Researcher: How can a nanobody grip a largely helical surface where greasy side chains lie among charged and polar ones, which are costly to pull out of water? The target is LYR motif-containing protein 2 from Gastropoda, possibly just one domain of it.

Target sequence: MQFILRSEVLKLYRSFLRLSYKVEDKARRKELQYWIRSDFDSNKNHTEEEVIKMAISRGKLSLRELEQTIMIAK

Starting nanobody: QVQLVESGGRLVQTGGSLRLSCAASGDISRISSMGWFRQAPGKEREFVAAIPSRIRFTYYADSVAGRFTISRDNAKNTVALQMNSLKPEDTAIYYCAATVTDSGGNYPRYWGQGTQVTVSS

Co-folded model of the target and the binder:
Amino acid sequence: MQFILRSEVLKLYRSFLRLSYKVEDKARRKELQYWIRSDFDSNKNHTEEEVIKMAISRGKLSLRELEQTIMIAK
Amino acid sequence: QVQLVESGGRLVQTGGSLRLSCAASGDISRISSMGWFRQAPGKEREFVAAIPSRIRFTYYADSVAGRFTISRDNAKNTVALQMNSLKPEDTAIYYCAATVTDSGGNYPRYWGQGTQVTVSS
């Protein structure tokens, strides 16, 4: 079960990075990518299954929010 | 159901500053992103700025970047737009808008009534 949760964290991280490339301005894109990396690094050492599940759930909501924030500009 | 109410639009001089506010009420837990759009006479509505509910990230149209700052106060469920270095081309009706978490699209679901900003020379 831990391997499945770690796989979900990696999928989520990649989804955030993919979304960041919709920010056309390079300086703003790099700023966002720095935030994404910093947030995931601060959470990478959690070992408790319930803590990891909550972080994944919050991450999915945050991904949708970021998507909508970027995409309503287009 | 979400209701958005803008305030703060008025007449200001070129180079002046103005702060708009947008209060959200109703089923606000569904809001995922809030932002500002504007519409000048005879023009299409255009994006100004947006801010997600939970992330520290702000997004701006190129025409206002560096001059406008969007912020939110989660305790009051309000979003503000601080507008500095105003120009006559900023003259428009400014609309608050909100997206919802489980919508099928990225288009704002809720809109305020608009507040008029007029920048004179």
């Amino acid at each position: 079960m831990q391997f499945i949760l770690r796989s979900e964290v990696l999928k989520l991280y990649r989804s955030f990075l993919r979304l960041s490339y919709k920010v056309e301005d390079k300086a703003r894109r790099k700023e966002l990518q720095y935030w994404i990396r910093s947030d995931f690094d601060s959470n990478k050492n959690h070992t408790e299954e319930e803590v990891i599940k909550m972080a994944i759930s919050r991450g999915k909501l945050s991904l949708r929010e970021l998507e909508q924030t970027i995409m309503i500009a287009k | 159901q979400v209701q958005l109410v803008e305030s703060g639009g008025r007449l200001v001089q070129t180079g002046g500053s103005l702060r708009l506010s947008c209060a959200a009420s109703g089923d606000i837990s569904r809001i995922s992103s809030m932002g500002w759009f504007r519409q000048a006479p005879g023009k299409e509505r255009e994006f100004v700025a947006a801010i997600p509910s939970r992330i520290r990230f702000t997004y701006y149209a190129d025409s206002v970047a560096g001059r406008f700052t969007i912020s939110r106060d989660n305790a009051k469920n309000t979003v503000a737009l601080q507008m500095n270095s105003l120009k006559p081309e900023d003259t428009a009706i400014y609309y608050c808008a909100a997206t919802v978490t489980d919508s099928g699209g990225n288009y704002p679901r809720y809109w305020g009534q608009g507040t008029q900003v007029t920048v004179s020379s």

Modeller: All structures and binding changes here are computed predictions, not observations. Numbering runs sequentially along each chain, without an antibody scheme. At the start, the binder's CDR2 lies against target L32, W35, L66 and I70 and reaches E65. Its CDR3 hydrogen bonds to target R64 and Q68, while framework F37 and F47 cover target I72. Changes always refer to the binder, and each round is compared with the working design, the best so far.

Researcher: What does F57V do in CDR2?

Modeller: It is predicted to destabilize the complex, so F57 stays. The ring rests on target L32, L66 and I70, and with valine the binder finds no reliable placement. Valine is probably too short to span that hydrophobic patch.

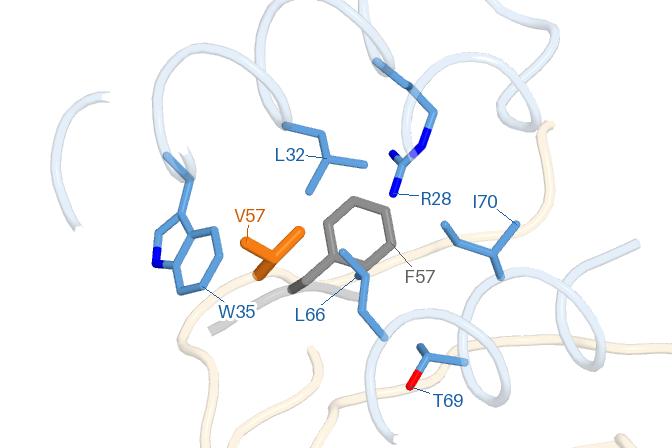
F57V near target L32, L66 and I70, with the old side chain gray, the new one orange and target residues blue. Only one of the repeated predictions is pictured each time, with dashes for its possible hydrogen bonds; the discussion ignores those that don't recur across predictions.

Researcher: And S53G, in the same loop?

Modeller: Predicted binding is essentially unchanged. Serine only grazes target E65. Glycine makes a backbone hydrogen bond to it, but binder S32 stops packing there and binder G105 loses its bond to target Q68. The effects may cancel, and serine remains.

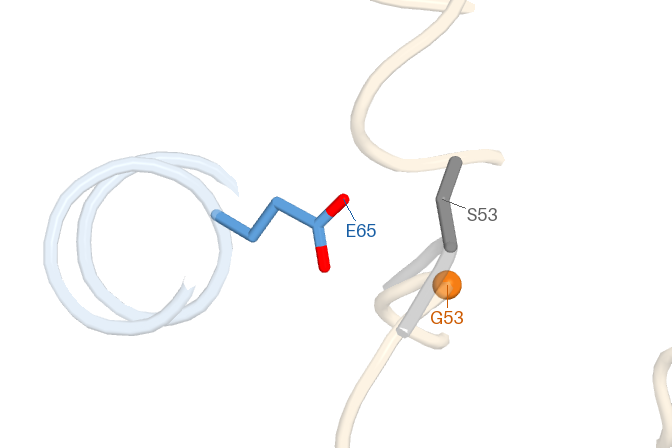
S53G beside target E65.

Researcher: What about S32A+S53N+T99N, spread across the three CDRs?

Modeller: The modelled interface deteriorates sharply, and the set is dropped. Binder S32 and T99 both hydrogen bond to target Q68, and S32 also leans on target E65. The variant has no dependable pose. Disturbing the polar contacts around Q68 is a plausible cause, but no single change can be blamed.

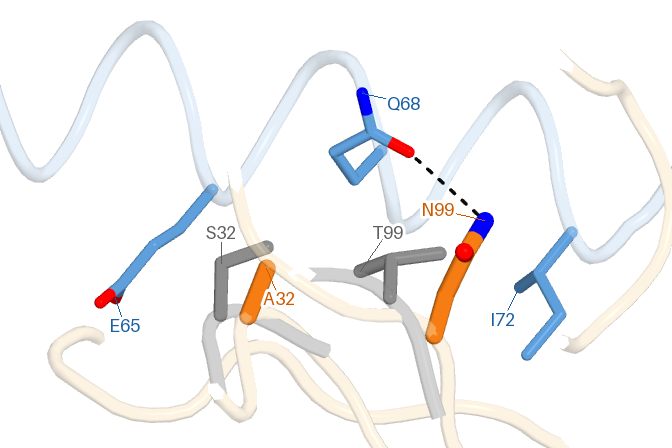
S32A and T99N with target E65, Q68 and I72.

Researcher: How does Y59F fare in CDR2?

Modeller: It is superior by the score and enters the working design. Tyrosine contacts target V23, I70 and A73. Phenylalanine leaves V23, keeps the other two and adds L66 and T69. Without its hydroxyl, the ring seems to settle more easily on this mostly nonpolar helix face, even though binder T99 and S103 lose hydrogen bonds to target Q68.

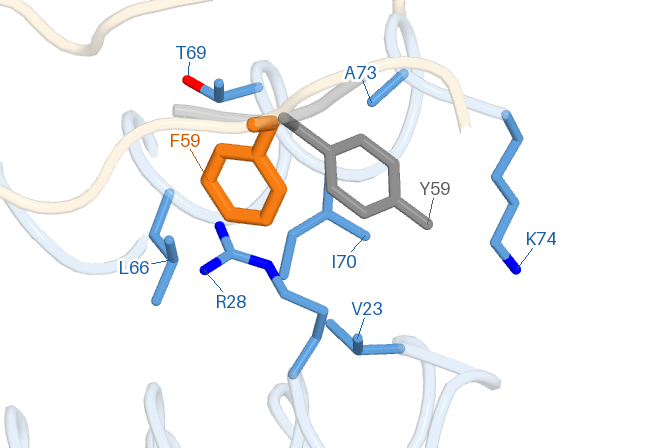
Y59F among target V23, L66, T69, I70 and A73.

Researcher: What comes of S32N+T58I+F59L?

Modeller: Predicted binding stays about level, so none is kept. In CDR1, N32 retains the hydrogen bond to target Q68 and adds packing there. I58 preserves the bond to target R28, which uses the binder's backbone. L59 holds target T69, I70 and A73 but loses L66. Small gains and losses could be masking each other.

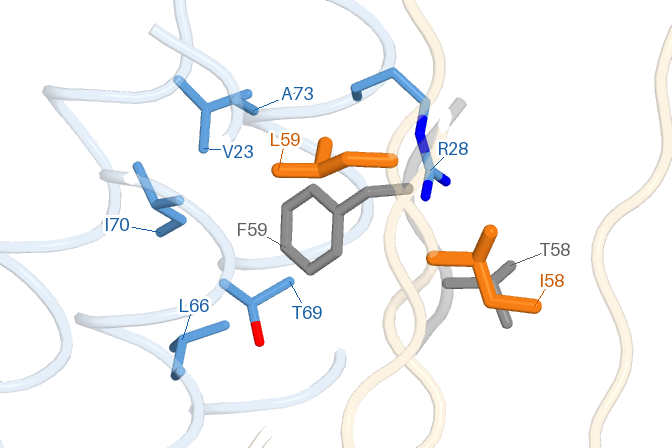
F59L and T58I with target R28, L66, T69, I70 and A73.

Researcher: And S33M+F57Y+G104D?

Modeller: That combination is inferior by the score and is set aside. M33 in CDR1 extends from target T69 to I72, while CDR3 position 104 stays marginal to target R64. Y57 gains a hydrogen bond to target E31 and packing on W35, but leaves R28, and binder T58 loses its backbone bond to R28. That loss may matter, though the three changes cannot be separated.

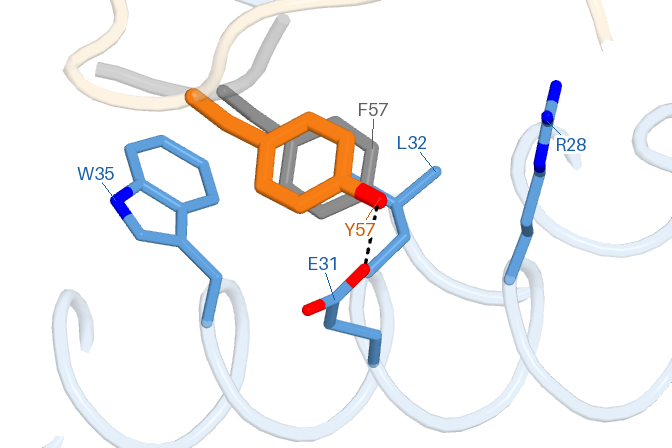
F57Y beside target R28, E31, L32 and W35.

Researcher: What does T101Q do in CDR3?

Modeller: The modelled interface neither improves nor deteriorates, and T101 stays. Threonine merely brushes target L61, R64 and Q68. The glutamine variant adds a backbone hydrogen bond to R64, which apparently is worth little at this edge of the site.

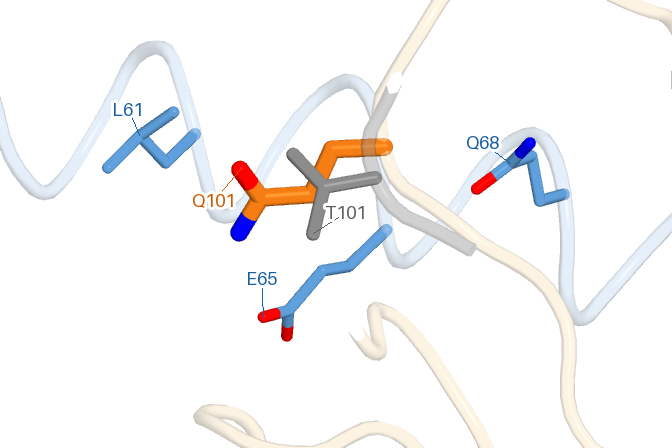
T101Q near target L61, E65 and Q68.

Researcher: And N106H, further along that loop?

Modeller: It leaves predicted binding much the same and is not adopted. Asparagine hydrogen bonds to target R64 and lies against M71, whereas histidine keeps only the M71 contact. That hydrogen bond therefore looks dispensable.

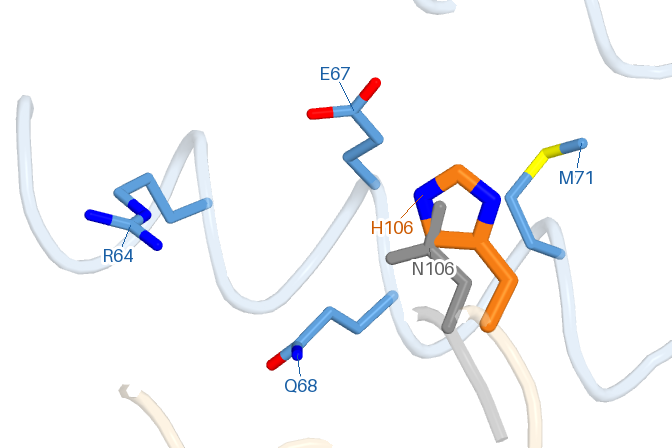
N106H with target R64 and M71.

Researcher: What happens with P52A in CDR2?

Modeller: It is predicted to stabilize the complex and is carried forward. Proline sits against target E65 and T69, and alanine reaches L66 as well. Binder R54 gains packing on target L61 and S62, and binder F59 on V23, although binder I55 loses its backbone bond to E65. Removing the rigid ring probably lets the loop reseat against the helix.

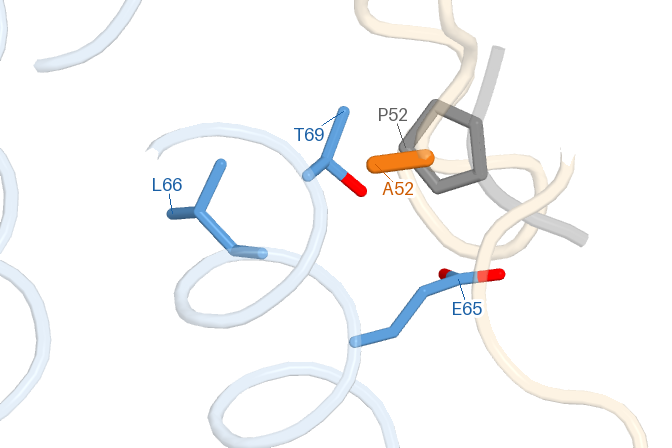
P52A against target E65, L66 and T69.

Researcher: What about S32N+I55L+F57W?

Modeller: Predicted binding is improved, and all three join the working design. N32 keeps the hydrogen bond to target Q68 and adds packing on E65 and Q68. L55 retains target W35 and L66, gains S62 and E65, and restores the backbone bond to E65. W57 covers target R28, E31 and L32 as phenylalanine did, and extends to W35 and L66. Fuller coverage of the hydrophobic patch is a likely reason, but the credit belongs to the set.

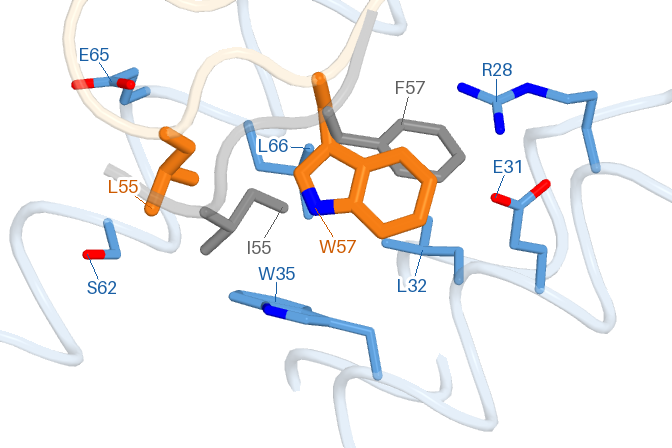
F57W and I55L with target R28, E31, L32, W35, S62, E65 and L66.

Researcher: How does N32K+S53R+N106I turn out?

Modeller: It is far inferior by the score and is discarded. Binder N32 and N106 hydrogen bond to target Q68 and R64 respectively, while S53 only skims E65. The variant yields no trustworthy pose, so new contacts cannot be read. Long, positive side chains may crowd the area around E65, but the cause is unresolved.

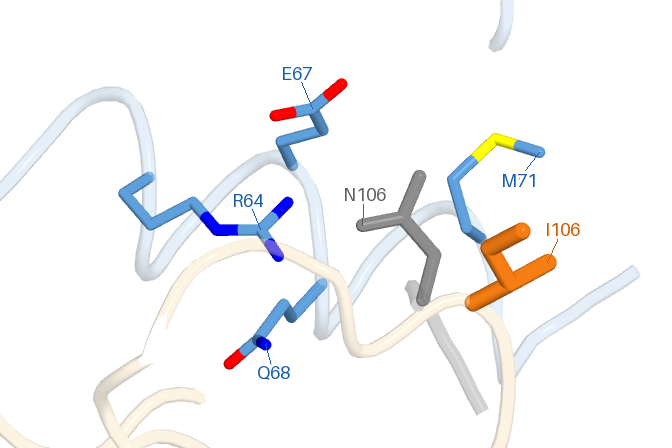
N106I laid onto the earlier design's pose, near target R64, E67 and M71.

Researcher: What does T101E bring?

Modeller: Predicted binding is about unchanged, so threonine remains. It has no persistent target contact here, and glutamate just brushes target L61 and R64 without forming a salt bridge. As with glutamine, this position seems too peripheral to matter much.

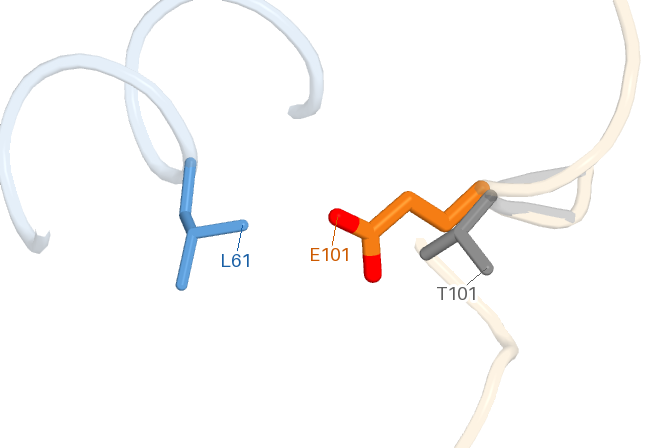
T101E near target L61.

Researcher: And R54G in CDR2?

Modeller: It is predicted to destabilize the complex strongly, and R54 stays. Arginine lies along target E65 and forms a salt bridge with it. Glycine keeps only the backbone hydrogen bond, while binder L55 loses its hold on E65 and binder W57 leaves target L66. The charge pair probably anchors the loop, and glycine's flexibility may add to the cost.

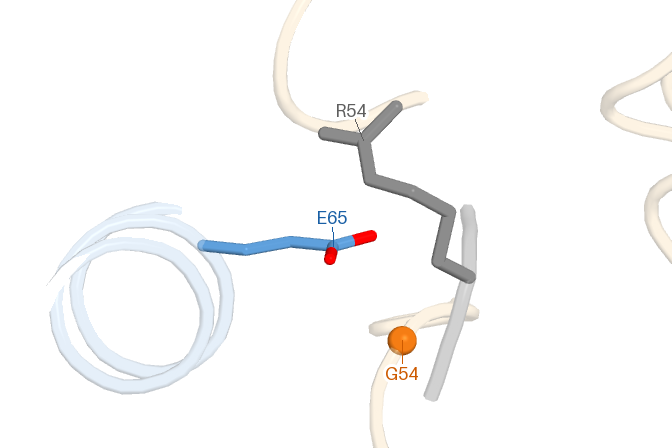
R54G beside target E65.

Researcher: What comes of S29D+A50S+S103P?

Modeller: The modelled interface is about as good as before, so the set is not kept. CDR1 position 29 has no lasting target contact with either residue. At the start of CDR2, S50 trades alanine's packing on target I72 for a hydrogen bond to the backbone of T69, and binder F37 picks up I72. In CDR3, P103 loses serine's backbone bond to target R64, perhaps offsetting any gain.

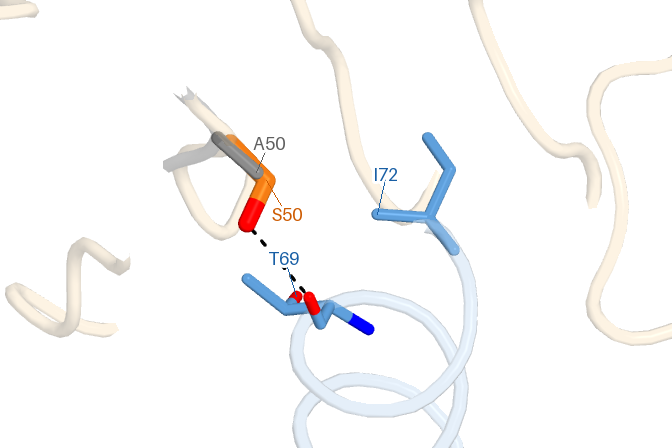
A50S with target T69 and I72.

Researcher: And S33A+A50S+S53V?

Modeller: The modelled interface improves, and this becomes the working design. A33 fits against target Q68 as well as T69. S50 again bonds to the backbone of T69, while V53, like serine, hardly meets target E65. Binder T58 gains a further hydrogen bond to target R28, and binder F59 gains R28 but leaves A73. A snugger fit around T69 may be responsible, though A50S also appears in the preceding neutral set and cannot take the credit alone.

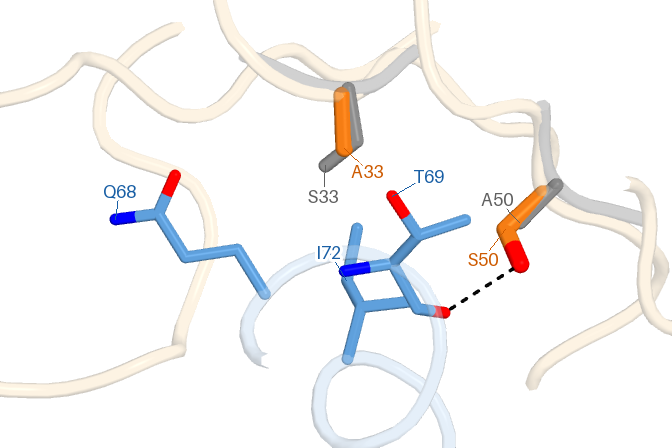
S33A and A50S with target Q68, T69 and I72.

Researcher: What does L55Q do?

Modeller: Predicted binding is greatly reduced, so leucine stays. Leucine nestles against target W35, S62, E65 and L66. Glutamine adds hydrogen bonds to the S62 backbone and to E65, but gives up W35 and L66. Polar bonds that compete with water seem poor compensation for that nonpolar packing.

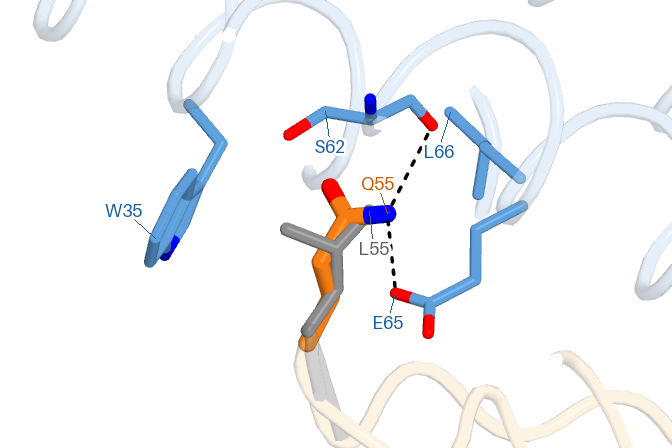
L55Q among target W35, S62, E65 and L66.

Researcher: What about A33L+W57S+F59M?

Modeller: The modelled interface deteriorates severely, and the set is dropped. L33 adds contact with target I72. S57 only grazes target T69, abandoning tryptophan's spread over R28, E31, L32, W35 and L66. M59 keeps T69 but loses target V23, R28, L66 and I70, and the S50 bond to T69 also goes. Stripping away both rings is the likeliest cause, though neither loss is isolated.

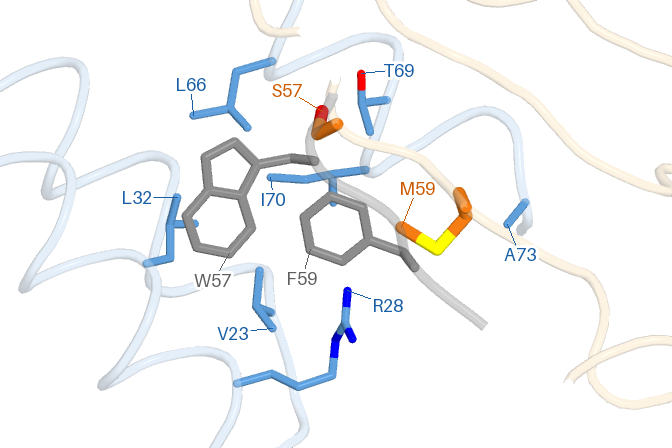
F59M and W57S with target V23, R28, L32, L66, T69 and I70.

Researcher: Which design comes out best overall?

Modeller: The one carrying S32N+S33A+A50S+P52A+S53V+I55L+F57W+Y59F. It is far superior to the start by the score, and its interface is predicted with confidence.

Best sequence: QVQLVESGGRLVQTGGSLRLSCAASGDISRINAMGWFRQAPGKEREFVASIAVRLRWTFYADSVAGRFTISRDNAKNTVALQMNSLKPEDTAIYYCAATVTDSGGNYPRYWGQGTQVTVSS

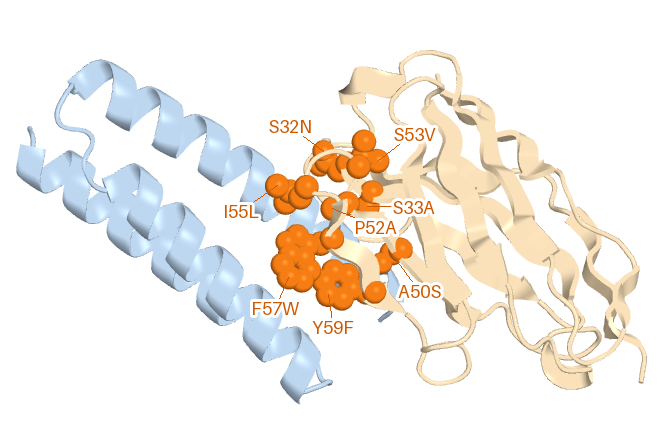
The whole final complex, with the target pale blue, the binder pale orange and side chains that differ from the start as orange spheres.

Researcher: So what does this target want from a binder?

Modeller: The predictions favor a CDR2 that covers the hydrophobic patch and pairs with the charge beside it. That means leucine at binder position 55 against target W35 and L66, a large aromatic such as tryptophan at 57 over L32 and W35, and phenylalanine at 59 on L66, T69 and I70. Arginine at 54 supplies the salt bridge to target E65, and alanine is preferred to proline at 52.

On weaker evidence from combined changes, they favor a compact hydrogen bonder at binder position 32 facing target Q68, and small residues at 33 and 50 beside T69. Framework F37 and F47 cover target I72, though neither is varied. CDR3 supplies hydrogen bonds to target R64 and Q68, but the single changes at 101 and 106 make little difference.

The predictions argue against shrinking position 57, removing the arginine at 54, or exchanging nonpolar packing at 55 for extra hydrogen bonds.